The starting design is an 89-residue helical minibinder set against a bacterial glyoxalase.

Target: MSEAERTRDQDGQGQGGQSQDALELAKAAHNRIDFVEFPAPDREALRQAQEFYTRTFGWKYQKWGEDYIDTADSGVGSGLASDEPTSAPLAVVYVVDLEHTRKEVERNGGVIVRDIFSFPGGRRFHFKDPAGNELAAWSE

Starting design: MKRFEELTKEDLRNAAFSVRAIAMSPRRPEDKMRELLRIAEDMLEEAPDEEIAEKIEEVKELAERDPEEAVEEMVDVMAEYIARMLRKR

Predicted complex (target, then binder):
Amino acid sequence: MSEAERTRDQDGQGQGGQSQDALELAKAAHNRIDFVEFPAPDREALRQAQEFYTRTFGWKYQKWGEDYIDTADSGVGSGLASDEPTSAPLAVVYVVDLEHTRKEVERNGGVIVRDIFSFPGGRRFHFKDPAGNELAAWSE
Amino acid sequence: MKRFEELTKEDLRNAAFSVRAIAMSPRRPEDKMRELLRIAEDMLEEAPDEEIAEKIEEVKELAERDPEEAVEEMVDVMAEYIARMLRKR
């Protein structure tokens, strides 16, 4: 999904350009993990994890609240959350068409564990792969 | 969009997630700013905050001359805004 995408269509040259540009950029992010959420069992554990990652990898954290911080320094973005019930790291996959991906997840042997919900900025759902790992998929 | 007066702590954490993910995406900075502004304006309509709104206007002006820096500043403003809403919970 590269430079060839800019010349593949009968580009609407000026009229359809924004839609084609937006689609091309969405395709570049499509089907990629673009965030990882790490759980902490409480605020003390969150603080300890933050110190660990800062000392070990130099990650700088943004505070969003007492129970949630994140960093842009981890390759993909990653968060530490102490108010979430997940017990393992949660990889989050960006997709262009959330309903289509939901259907593909079930078709290919995954299990929806939390159906599509909305929040400011987007929508997402959670699923388990056939090996039992929980992930999320999201879209604007 | 979910009505903001019904937003949970989880909804606000997911808003923070989306801000970070958009800011780090392979999109053009101008496109990132458009999406971040849409989120902020939707949130401000339901949860007004004059200080945050003023900061966002300053970020809009910055975006005209340095959209990459404006994206970084917008993340900081949104973190302040979300933190304020979480403290009210």

Binder helix 1 lies across the target's aromatic residues Phe35, Tyr68, Phe119 and Trp138. Helix 2 meets the target's Pro120–Gly121 loop, and helix 4 covers its Trp64. All structures and outcomes are computed, not measured by experiment.

Each candidate modifies the reference, the best design so far. Substitutions are in the binder, and residues with three-letter names belong to the target unless marked as the binder's.

## Candidate 1

F4K replaces a loop residue resting on Pro120, and A16K an alanine against Trp64 and Tyr68. The pair is predicted to be strongly affinity-reducing. Position 4 loses steady contact, while binder Lys16 still meets both rings. Lost packing and a crowded charge may both contribute.

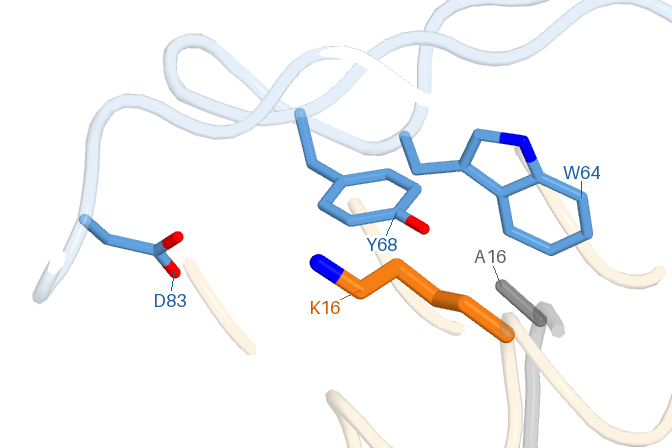
A16K near Trp64, Tyr68 and Asp83, with the old side chain gray, the new one orange and target residues blue. Here and below, any dashes link polar atoms that lie close in one sampled model; the text goes by what most predictions agree on, which may be fewer bonds.

## Candidate 2

L7E and I82L alter residues touching Pro120 and Trp64, respectively; D11S and R38M alter ones grazing Ser118–Pro120 and Glu140. Due to these substitutions, the modelled interaction is undermined. Positions 7 and 38 make no steady contact, and trading leucine for a charge beside Pro120 is one plausible cost.

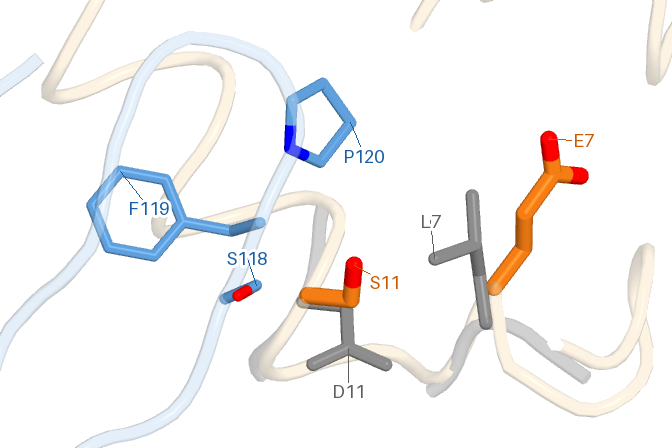
D11S and L7E near Ser118, Phe119 and Pro120.

## Candidate 3

R13I replaces the salt-bridge partner of Asp83 and Glu84, and S18P a serine hydrogen-bonded to the Pro120 backbone. M24F changes a contact with Ala72, Val76 and Gly77, and L86Y a marginal one with Trp64. Where these are made, predicted affinity falls steeply. The binder cannot be placed reliably, so its contacts are unknown; proline may disrupt helix 1.

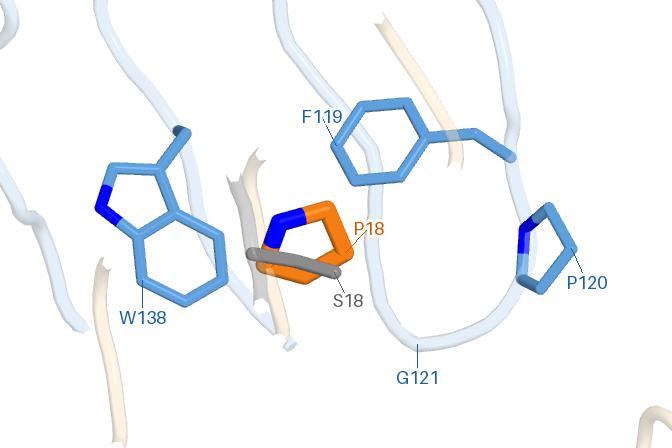
S18P near Phe119, Pro120, Gly121 and Trp138.

## Candidate 4

F17R replaces a ring seated among Phe35, Val92, Phe119 and Trp138. It comes with D11Y near Pro120, A16K against Trp64 and M24L against Ala72 and Val76. With these, recognition is expected to deteriorate sharply. Binder Arg17 pairs with Glu37 but approaches the positive Arg124 and retains only Phe35 of its hydrophobic partners, suggesting that charge suits this pocket poorly.

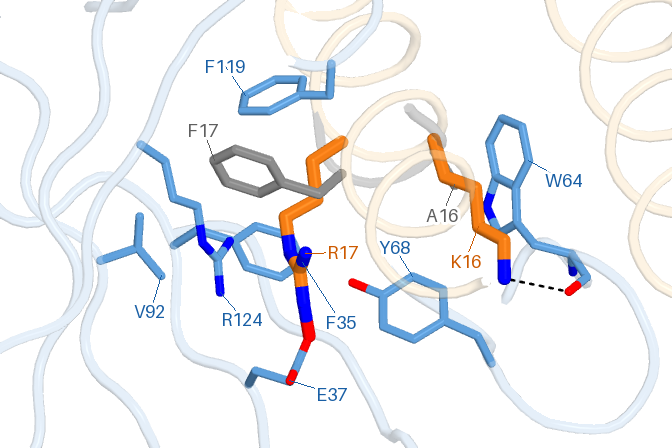
F17R and A16K near Phe35, Glu37, Trp64, Tyr68 and Arg124.

## Candidate 5

K9R sits near Arg43, N14A removes a hydrogen bond to Arg124, D76S borders Gln62, and I82V trims a Trp64 contact. The set appears neutral for predicted binding. Binder Arg9 forms salt bridges with Asp67 and Asp83, perhaps offsetting the lost bond.

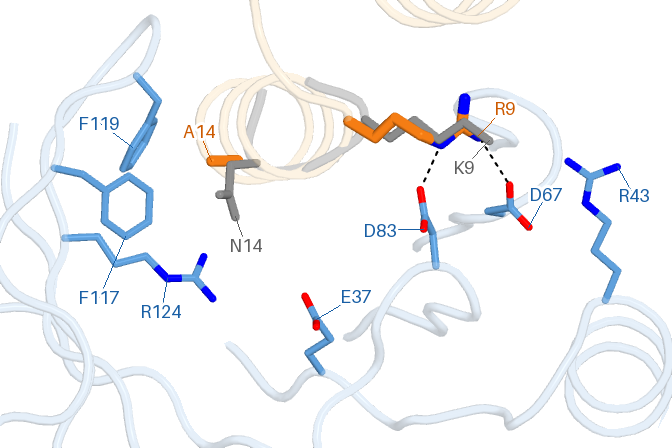
N14A and K9R near Asp67, Asp83, Phe119 and Arg124.

## Candidate 6

A16S adds a hydroxyl against Trp64 and Tyr68, and R34E reverses a charge that skims Gln18. The variant's computed interaction keeps the strength of the reference. Serine retains both rings, probably because it is nearly as small as alanine.

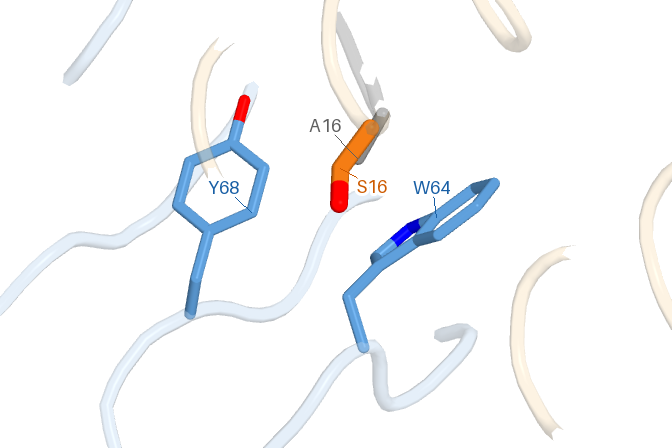
A16S beside Trp64 and Tyr68.

## Candidate 7

M24E changes the contact with Ala72, Val76 and Gly77, while E35N, R38E and D76E alter glancing contacts with Glu140 or Gln62. The prediction is affinity-neutral. Binder Glu24 keeps only Ala72, so packing on this patch may matter little.

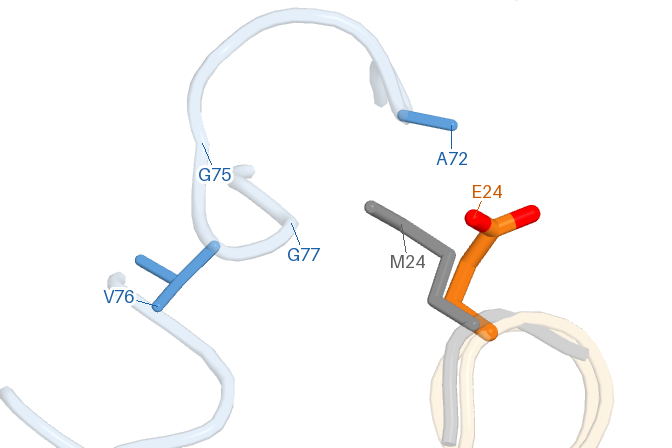
M24E near Ala72, Gly75, Val76 and Gly77.

## Candidate 8

F17M replaces the ring in the Phe35 pocket, and A83S a residue whose backbone bonds to that of Trp64. Owing to this pair, the predicted interaction is reinforced, and both substitutions enter the reference. Methionine keeps Phe35, Phe119 and Trp138, while serine hydrogen-bonds to the Gly65 backbone. A more adaptable pocket fit or the new bond could be responsible.

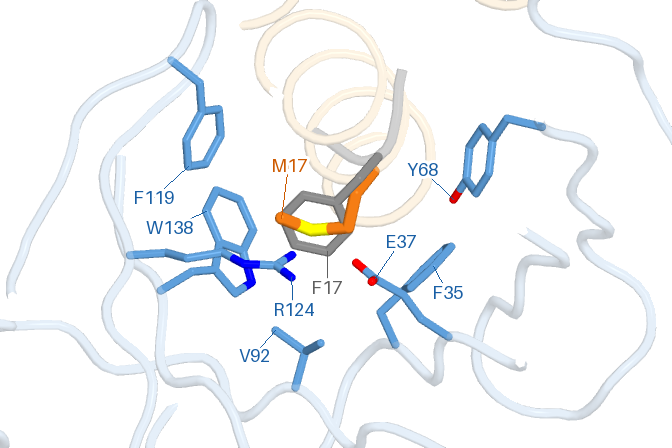
F17M among Phe35, Val92, Phe119 and Trp138.

## Candidate 9

K9F and R27Q remove salt bridges to Asp67 and Glu140, and A16V and I82L reshape contacts with Trp64. With these in place, modelled affinity drops. Binder Phe9 lies against Asp67, Tyr68 and Asp83, but the bond to Gly65 disappears. The lost polar contacts probably outweigh the added packing.

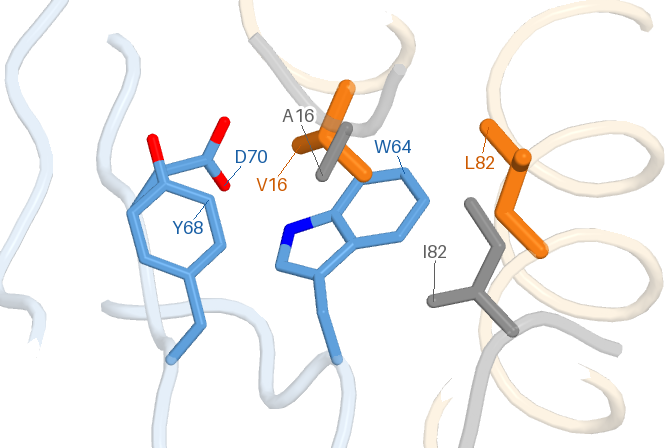
A16V and I82L near Trp64, Tyr68 and Asp70.

## Candidate 10

R27K alters the partner of Glu140, and D76L removes a hydrogen bond to Gln62. Should both be made, recognition is expected to continue unaltered. Lysine keeps the salt bridge and touches Ala26, suggesting that either positive side chain serves.

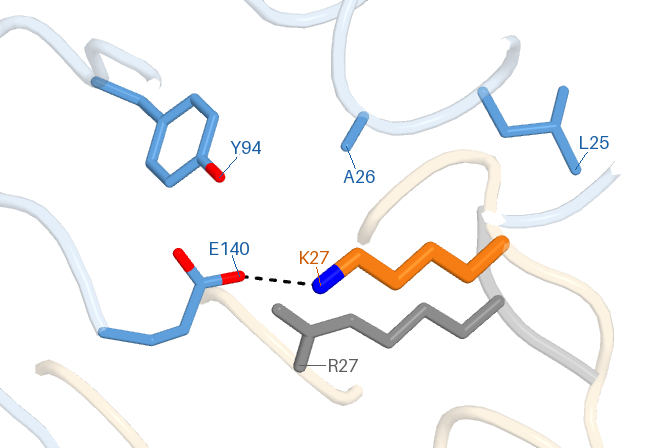
R27K near Leu25, Ala26, Tyr94 and Glu140.

## Candidate 11

N14L replaces an asparagine touching Phe119 and bonded to Arg124, and S18A a serine against Gly121 and Trp138. D42E changes a residue with no stable contact, and I82V one on Trp64. The set amounts to a gain for predicted binding, and all four are carried forward.

Binder Leu14 spans Phe117, Phe119 and Arg124, while binder Ala18 and Ile22 rest on Trp138. Broader hydrophobic coverage plausibly repays the lost hydrogen bond, although no substitution is tested alone.

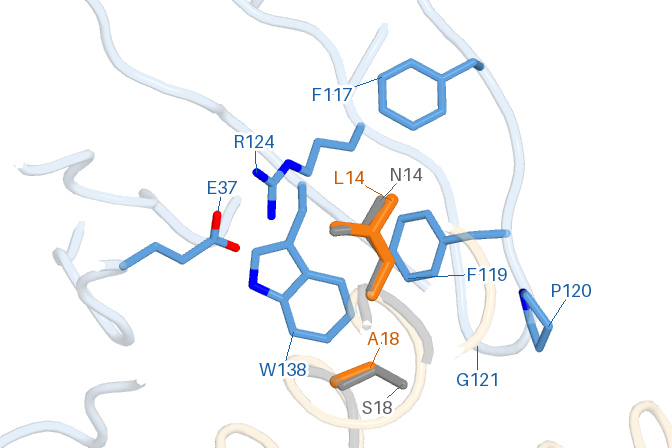
N14L and S18A near Phe117, Phe119, Arg124 and Trp138.

## Candidate 12

I39T and M43I alter helix 2 residues touching Gly121 and Pro120, respectively. The variant's modelled interaction matches the reference in strength. Both new side chains still reach this loop, which seems to accept varied shapes.

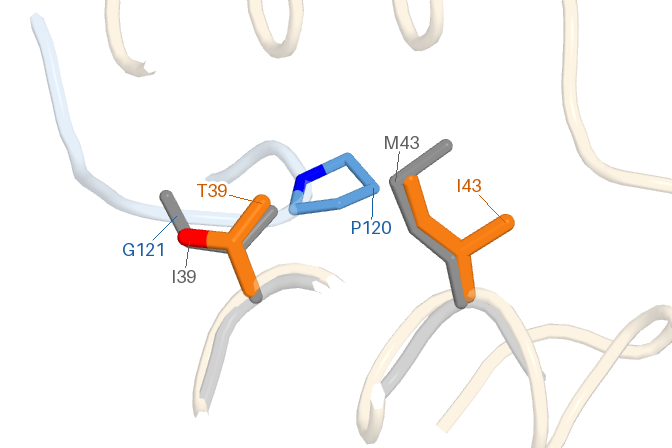
I39T and M43I beside Pro120 and Gly121.

## Candidate 13

L14M changes the residue on Phe117, Phe119 and Arg124, and R38T one bonded to the Gly121 backbone. The pair is computed to be affinity-neutral. Methionine keeps all three partners, consistent with a hydrophobic role, and the lost Gly121 bond appears dispensable.

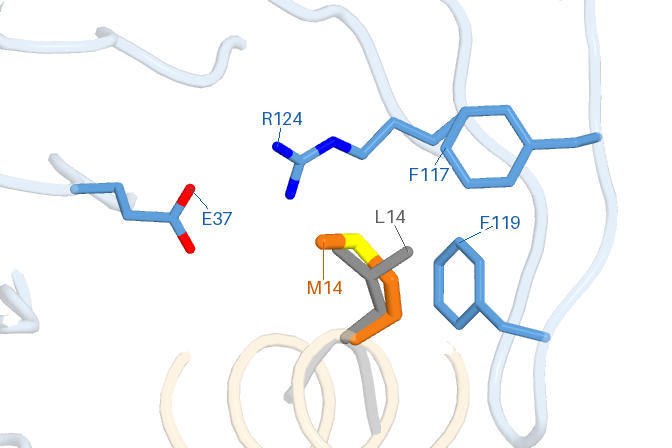
L14M near Phe117, Phe119 and Arg124.

## Candidate 14

E6K and R34E reverse two charges that lack stable target contacts. The predicted interaction is undisturbed by them. Neither new side chain engages the target, which probably explains the result.

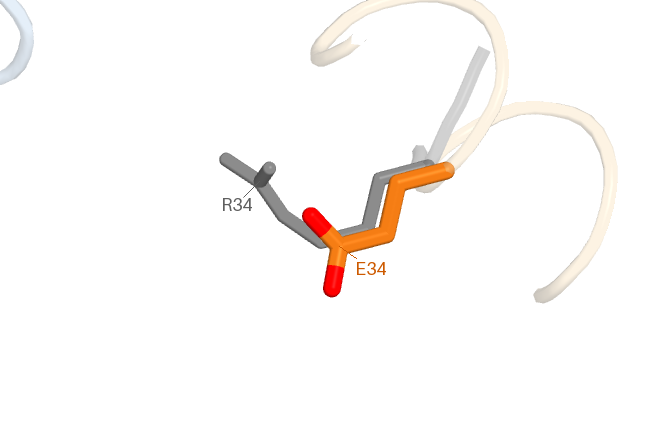
R34E, with no target residue near enough to draw.

## Candidate 15

K9R alters the partner of Asp67, A15P a contact with Pro120, and V19M and A79L two contacts with Trp64. Where all four are made, computed affinity falls sharply. The Asp67 bridge is lost, binder Met17 leaves Phe119, and binder Ala21 leaves Trp138. Proline may distort helix 1, or added bulk around Trp64 may displace it.

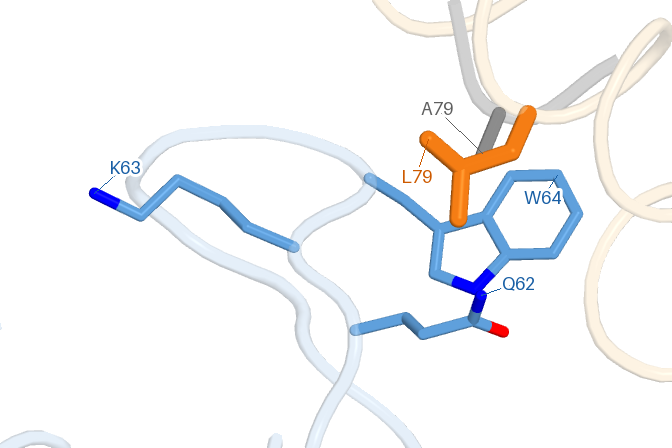
A79L near Gln62, Lys63 and Trp64.

## Candidate 16

D11Q and I39T replace residues lying on Pro120 and Gly121. With both, recognition is predicted to stay about the same. Glutamine bonds to the Ser118 backbone and touches Phe119, but the extra contacts bring no evident benefit.

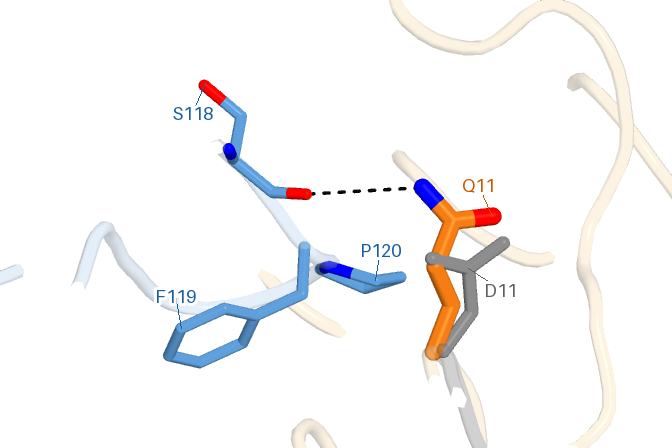
D11Q beside Ser118, Phe119 and Pro120.

## Candidate 17

A21S adds a hydroxyl against Trp138, and R34E changes a residue clear of the target. The pair looks inconsequential for modelled binding. Serine stays on Trp138, presumably being small enough to fit.

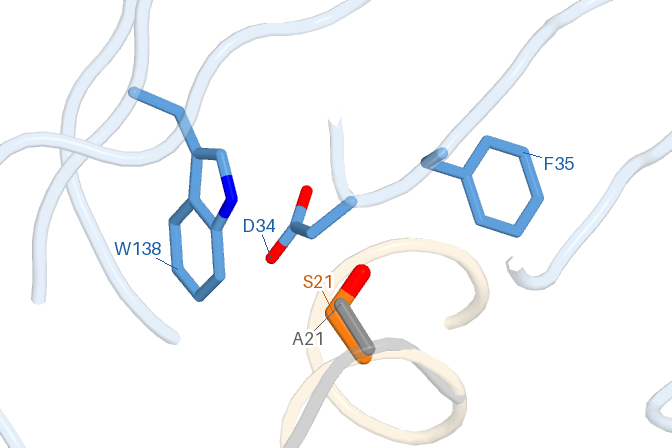
A21S near Asp34, Phe35 and Trp138.

## Candidate 18

D11Q and A21S together change contacts with Pro120 and Trp138. This variant's predicted interaction retains the reference's strength. The Ser118 bond forms again while binder Ile22 leaves Trp138, so gains and losses may cancel.

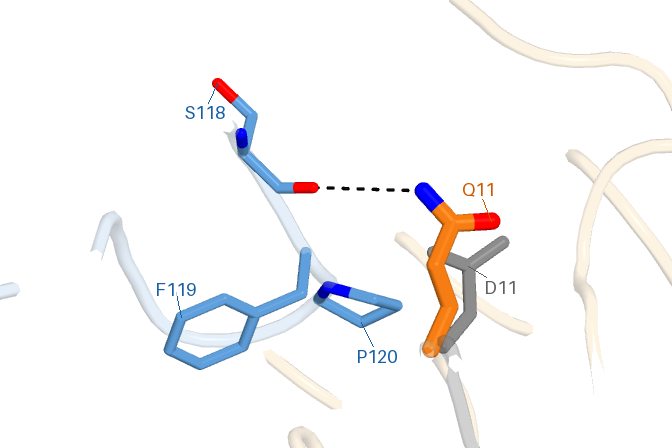
D11Q near Ser118, Phe119 and Pro120.

## Candidate 19

K9R changes the lysine paired with Asp67, and A21S the alanine on Trp138. The combination is predicted to be affinity-neutral. Arginine bridges both Asp67 and Asp83, but a second salt bridge may add little where water competes for the charges.

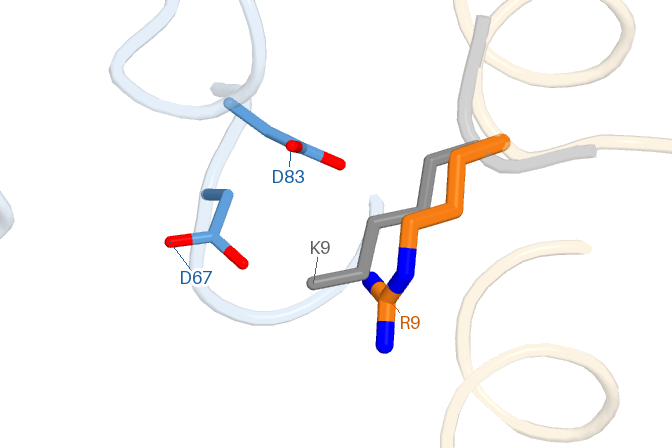
K9R beside Asp67 and Asp83.

## Final design

Candidate 11 is the best overall and is predicted to bind better than the starting design. It carries N14L, F17M, S18A, D42E, I82V and A83S.

Final sequence: MKRFEELTKEDLRLAAMAVRAIAMSPRRPEDKMRELLRIAEEMLEEAPDEEIAEKIEEVKELAERDPEEAVEEMVDVMAEYVSRMLRKR

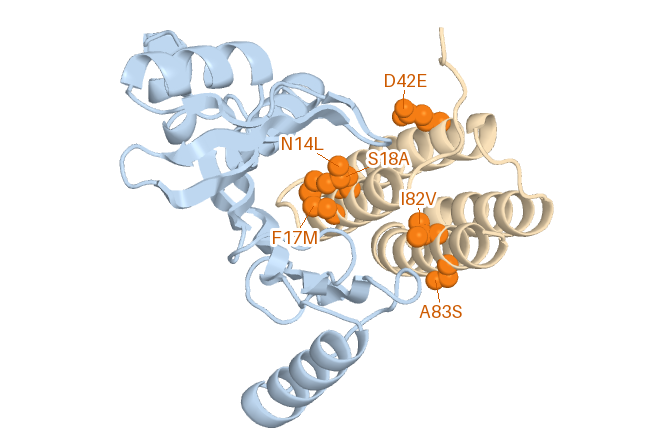
The final complex, with the target pale blue, the binder pale orange and side chains that differ from the start as orange spheres.

## What the target favors

The predictions favor a hydrophobic face on binder helix 1: leucine or methionine at 14 over Phe117 and Phe119, methionine at 17 in the Phe35 pocket, and small residues at 16, 18 and 21 against the aromatic rings. Positive side chains at binder positions 9, 13, 20 and 27 pair with Asp67, Asp83, Asp70 and Glu140, though their separate contributions are untested. Binder Val19, Ala79 and Val82 surround Trp64, and binder Ser83 bonds to the neighboring backbone. Positions 6, 34, 39 and 76 tolerate the changes tried.

The predictions disfavor proline within helix 1, arginine at 17, lysine or valine at 16, charges replacing the hydrophobic residues at 4 and 7, and extra bulk around Trp64. Each of these cautions is inferred from candidates carrying several substitutions.